# Side-chain changes in a minibinder against glutaredoxin

The target is glutaredoxin from the TACK group.

Target sequence: MTEEEEKPEKFILFTTPGCPHCATMKEIFKEEIEQGIIEVVDASEGKGAELADKLGIKAVPELFAVIKGELRKCEVKQEGDNIAVYCDLKKDRKEG

Starting binder: MIRRAKVPPEVARMLGLSIFAMELKKRARREGITLEEAERMVREKGRENGIPEENVEMFLEHLREDYARS

Folding the sequences together gives this model.
Amino acid sequence: MTEEEEKPEKFILFTTPGCPHCATMKEIFKEEIEQGIIEVVDASEGKGAELADKLGIKAVPELFAVIKGELRKCEVKQEGDNIAVYCDLKKDRKEG
Amino acid sequence: MIRRAKVPPEVARMLGLSIFAMELKKRARREGITLEEAERMVREKGRENGIPEENVEMFLEHLREDYARS
């Protein structure tokens, strides 16, 4: 058994209107968004803005995995003709 | 860990330019890269990736707005 990682329940993609990087990300994940695997959240208004502020999101787009109700940041990378998503699946260390 | 998806090559190259531009913004704060230098670097990367000029211009407009805010 190599690594056992918890499977994300879904993903959240934070975006804003007029962001060309966000438009690129939506195009790349069009099928996942249509299937409900990735939920798109508008970080510029409403509850999306409140959540983005809570998470300390400084720039969009940002992709998060939902694992057991917790949000873990992911990075999207180009690997040749493929798109790879790497998510931080390790628990954060707590101070105290 | 990851999801791999095959996309049309131009879509993958668009992502590469998008990531380059976002990382360049972070570097600009640390290295003092001027807007003109950053625009040149983004245009050059866009040409290397075969990105249509209208799409590159959208990234440049966003970059200019970020510079004006900081």

All structures and binding outcomes here are a computational model's predictions, not measurements.

## Trial 1: K6Y

What does K6Y, in the binder's first strand, do to predicted binding?

It ranks worse than the starting design, which remains the best design so far. K6 only brushes target D81 and N82, and with tyrosine the model cannot place the binder reliably. Lysine's positive charge may suit the nearby aspartate better than an aromatic ring does.

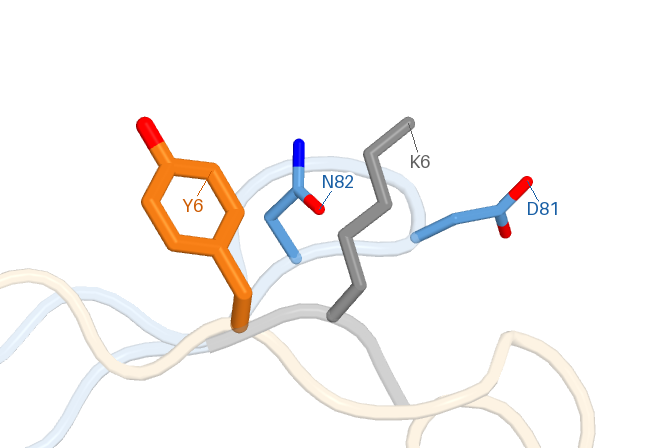
K6Y beside target D81 and N82, with the old side chain gray, the new one orange and target residues blue. Throughout, dashed lines are the polar contacts of just the one model drawn; a bond that most other predictions lack is treated as absent in the text.

## Trial 2: A5K

How does A5K, in the same strand, fare?

Predicted binding is improved, and the change is kept. A5 offers just a backbone hydrogen bond with target I83. Lysine retains it, lies against target F29 and E32, forms a salt bridge with E32 and hydrogen-bonds to the backbone of I28. A long, positively tipped side chain appears to suit this mix of nonpolar and acidic surface.

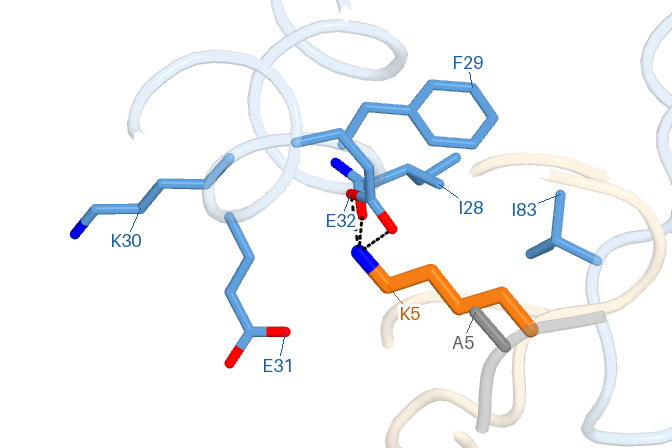
A5K with target I28, F29, E32 and I83.

## Trial 3: F59E

What follows from F59E in the binder's third helix?

The design ranks far worse, so F59 stays. Its ring rests on target P20 and H21, whereas the glutamate variant has no dependable docking position. Trading ring-to-ring packing for a charge that prefers water is a plausible cause.

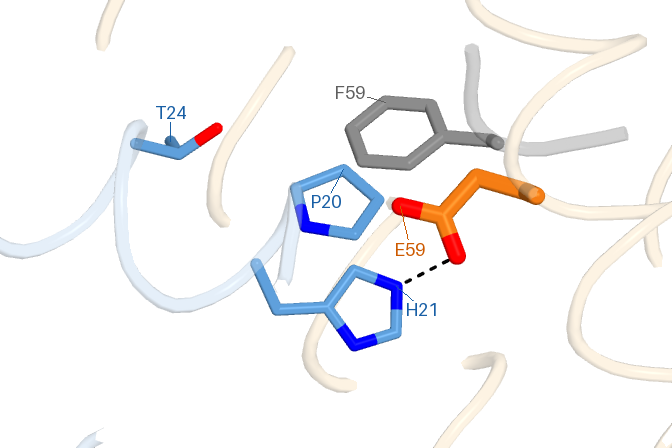
F59E near target P20, H21 and T24.

## Trial 4: M1S

Does M1S, at the binder's N-terminus, matter?

It outperforms the best design so far in silico and is carried forward. M1 has no consistent partner, serine merely grazes target E32, and binder I2 loses contact with target F29. These contacts do not explain the gain.

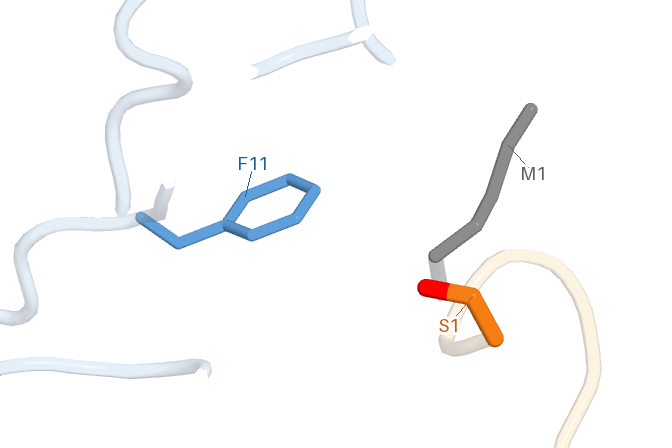
M1S with target F11.

## Trial 5: G16K and M58L

What happens with G16K in the first helix and M58L in the third?

The pair is predicted to diminish binding and is dropped. Before and after, position 16 skims target Q78 and position 58 skims target P20. However, binder A12 loses its backbone hydrogen bond to Q78, and binder I19 leaves target K77. Neither change can be blamed individually.

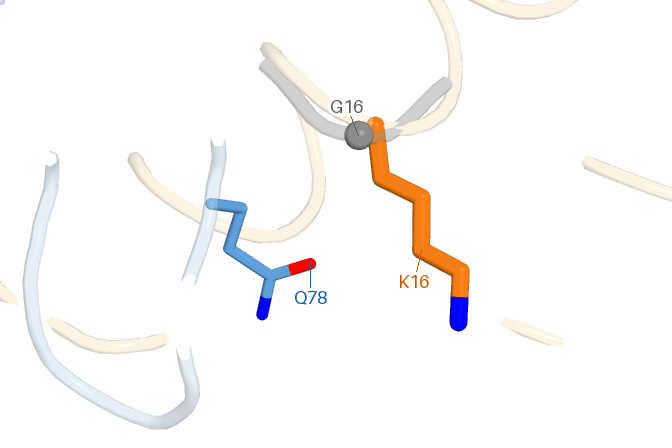
G16K beside target Q78.

## Trial 6: G16N

How does G16N compare on its own?

By the model, this variant is less likely to bind, and glycine stays. Asparagine adds a hydrogen bond to target Q78, but binder A12 and I19 lose the same contacts as in trial 5. Both trials suggest that glycine's lack of a side chain lets the helix sit close to target K77 and Q78.

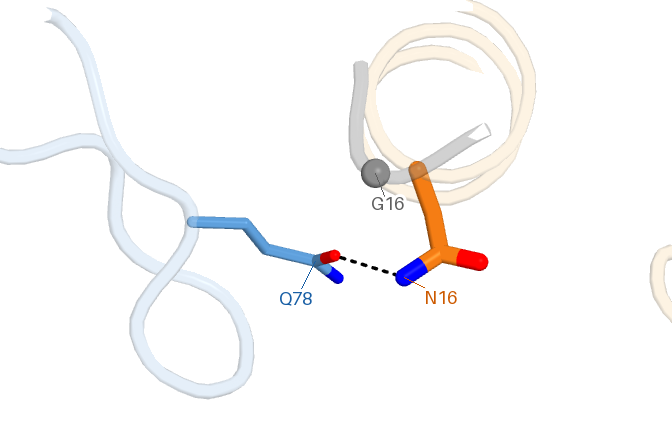
G16N beside target Q78.

## Trial 7: K5V

What is the effect of K5V in the first strand?

Predicted binding is sharply reduced, so lysine remains. Valine keeps the backbone bond with target I83 but loses the links to I28 and E32, probably because it is short and uncharged. Binder I2 shifts from target F11 and E32 to Y86, and binder S1 picks up target E5 and L89, without making up the loss.

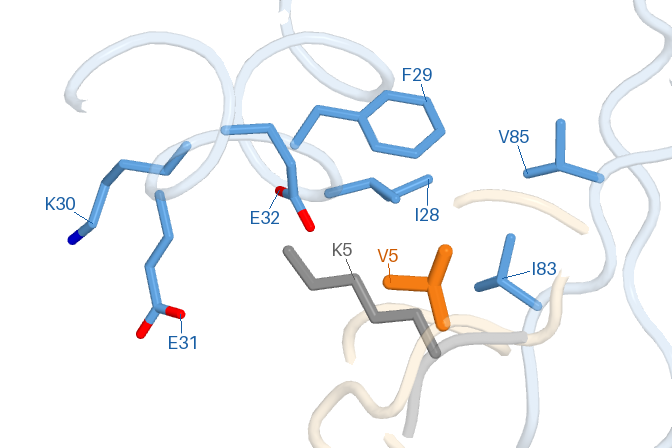
K5V with target I28, F29, E32 and I83.

## Trial 8: I2V

What comes of I2V, which removes one carbon near the start of the strand?

It ranks better and becomes the best design so far. I2 contacts target F11, E32, I38 and V85, while valine lies against Y86 instead. Binder S1 gains backbone hydrogen bonding with target C87 and contact with L89. The benefit may come from this resettling of the strand's tip.

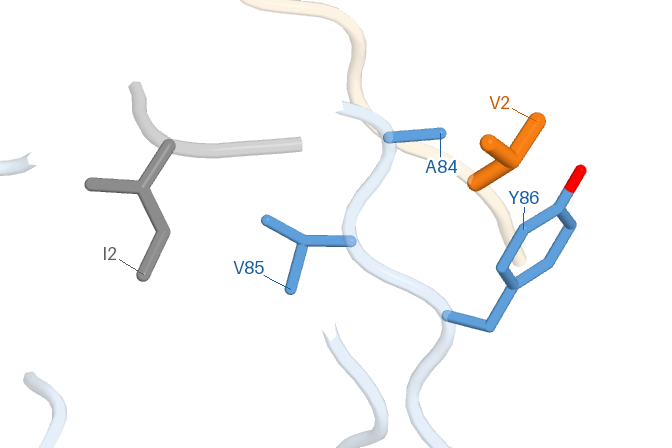
I2V with target A84, V85 and Y86, the old binder overlaid on the new pose.

## Trial 9: A21L

How does the first helix respond to A21L?

The variant underperforms badly in silico and is discarded. Binder A21 makes only glancing contact with target H21, and with leucine the binder's placement becomes uncertain. There may be little room here for a larger side chain.

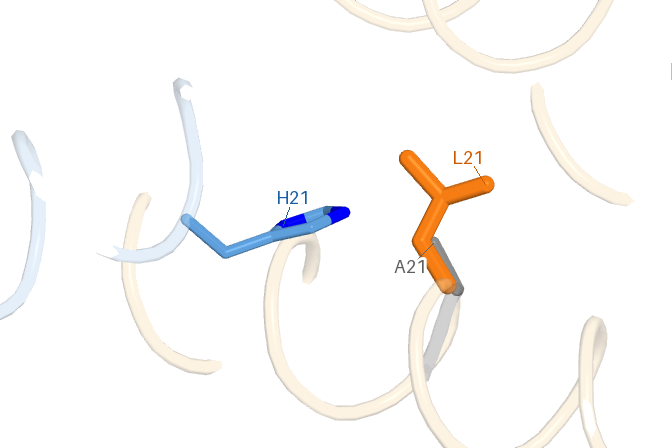
A21L beside target H21.

## Trial 10: V2S and F59Y

What do V2S in the strand and F59Y in the third helix do together?

They are predicted to diminish binding greatly, and neither is kept. Serine still contacts target Y86, as valine does. Tyrosine preserves the packing on target P20 and H21 and adds a hydrogen bond to T24, while binder I19 loses target K77. Both changes add polarity at packing positions, which may be costly, but their effects cannot be separated.

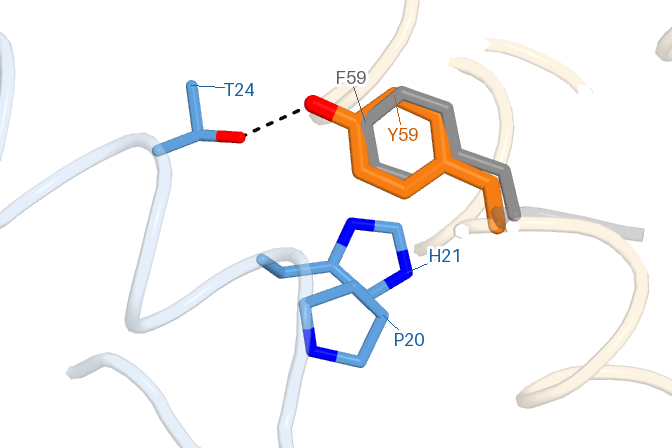
F59Y with target P20, H21 and T24.

## Trial 11: S18K

Where does S18K, in the first helix, leave the design?

It is much less likely to bind, by the model, so serine stays. S18 hydrogen-bonds to target H21 and nestles against T24, whereas lysine yields no trustworthy complex. A small hydroxyl probably fits where a long, charged chain cannot.

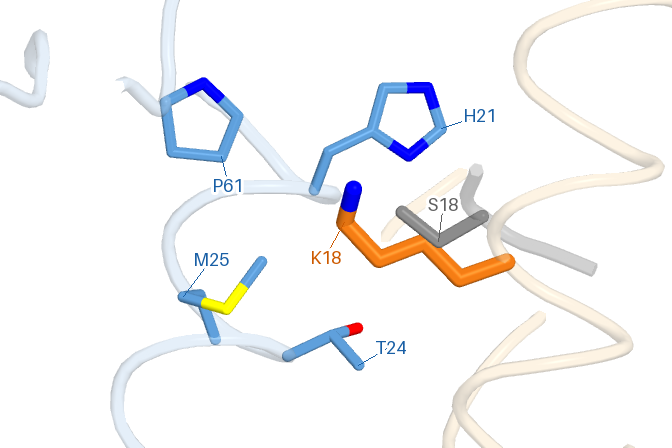
S18K among target H21, T24, M25 and P61.

## Trial 12: R3L and H62L

How does R3L in the strand fare alongside H62L in the third helix?

The combination ranks far worse and is set aside. Leucine keeps R3's backbone pairing with target V85 and adds packing against F11, F29 and V85. Binder S1 moves from target C87 and L89 to Y86, and binder V2 from Y86 to P8 and F11. Position 62 touches target P20 either way. The contacts leave the drop unexplained, and either change could be responsible.

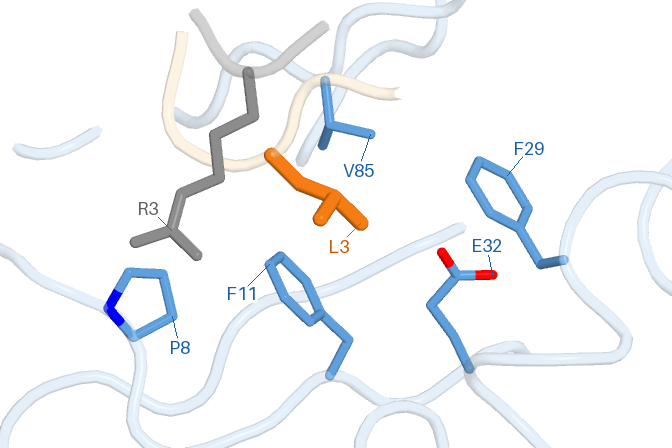
R3L with target P8, F11, F29, E32 and V85.

## Trial 13: M14D

What does M14D do in the first helix?

Predicted binding is greatly reduced, and methionine is retained. M14 leans on target T24, while the aspartate variant cannot be docked with any certainty. Aspartate removes nonpolar surface and may be repelled by nearby target E27.

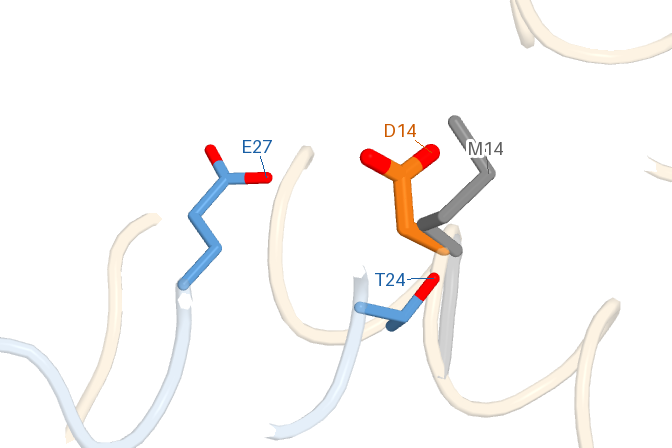
M14D near target T24 and E27.

## Trial 14: P9Y and F59E

What results from pairing P9Y in the first helix with F59E in the third?

The pair heavily underperforms in silico and is not adopted. Binder P9 sits against target D81, and binder F59 against target P20 and H21, but the variant has no reliable bound arrangement. F59E alone does similar damage in trial 3, so little can be concluded about P9Y.

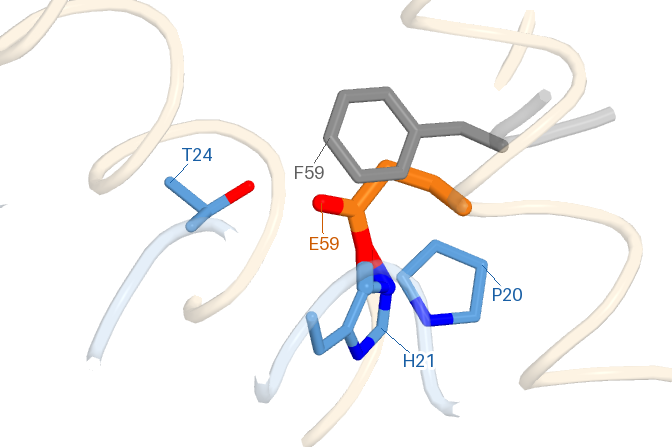
F59E with target P20, H21 and T24.

## Trial 15: A21D

How does A21D rank in the first helix?

It ranks far worse, and alanine stays. Aspartate turns a faint contact with target H21 into packing and a hydrogen bond, yet these do not pay off. Since leucine also fares poorly, limited space is a reasonable inference, perhaps compounded here by partly burying a charge.

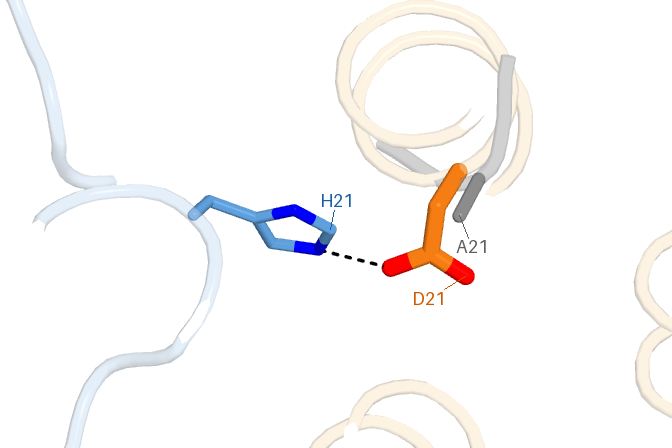
A21D beside target H21.

## Trial 16: K5A

What happens when K5A restores the strand's original alanine?

The design is far less likely to bind, by the model, so K5 is kept. Alanine cannot reproduce lysine's side-chain contacts with target I28, F29 and E32, and no clear binding position emerges. The starting design docks with alanine here, so the intervening changes may have increased reliance on lysine.

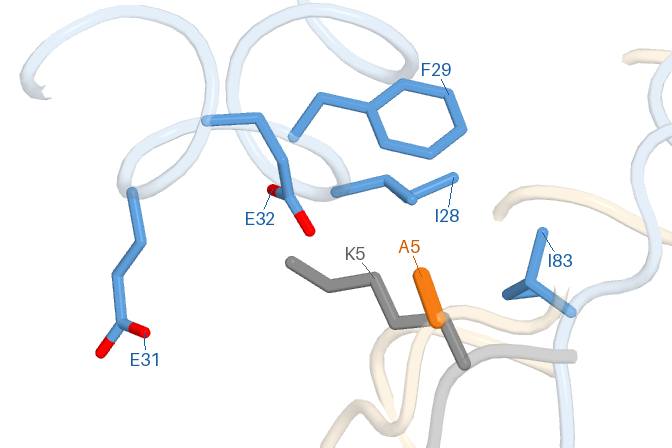
K5A with target I28, F29, E32 and I83.

## Trial 17: R3I and I19L

What is the outcome of R3I in the strand with I19L in the first helix?

Together they are predicted to boost binding, and both are kept. Isoleucine retains R3's backbone pairing with target V85 and adds nonpolar contact with F11 and V85. Position 19 touches target K77 before and after, and binder S1 and V2 shift as in trial 12. Isoleucine's branched, strand-favoring shape may help, but neither change is tested alone.

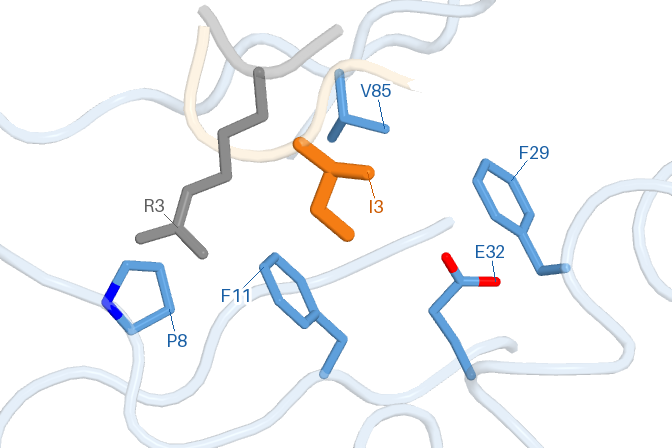
R3I with target P8, F11, F29, E32 and V85.

## The resulting design

The design from trial 17 is the best overall. It carries M1S, I2V, R3I, A5K and I19L, ranks far better than the start and has a confidently predicted interface.

Final binder: SVIRKKVPPEVARMLGLSLFAMELKKRARREGITLEEAERMVREKGRENGIPEENVEMFLEHLREDYARS

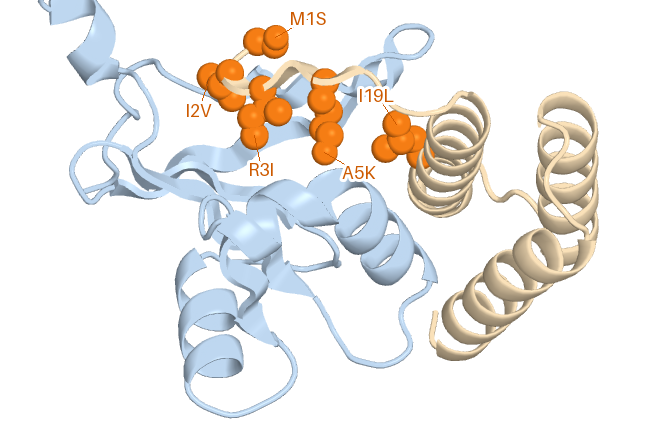
The final complex, with the target pale blue, the binder pale orange and side chains that differ from the start as orange spheres.

## What this target wants

The predictions favor a binder strand whose backbone pairs with target D81, I83 and V85. The clearest side-chain preference is lysine at binder position 5, reaching target I28, F29, E31 and E32, where valine and alanine fare much worse. In the best design, branched nonpolar residues at positions 2 and 3 cover target F11 and V85, R4 forms a salt bridge with target E79, and K6 lies against target D81.

Along the first helix, the model favors nonpolar M14, glycine at 16, serine at 18 to hydrogen-bond with target H21, and alanine at 21. Binder L15, which covers target I28 and I83, and M22, which covers target H21 and P61, are untested. In the third helix, phenylalanine at 59 is favored against target P20 and H21, with M58 and H62 also resting on P20.

The predictions argue against larger side chains at binder positions 16, 18 and 21, acidic ones at 14 and 59, and tyrosine at 6. An added hydrogen bond is not enough by itself: G16N and A21D each gain one and still rank worse.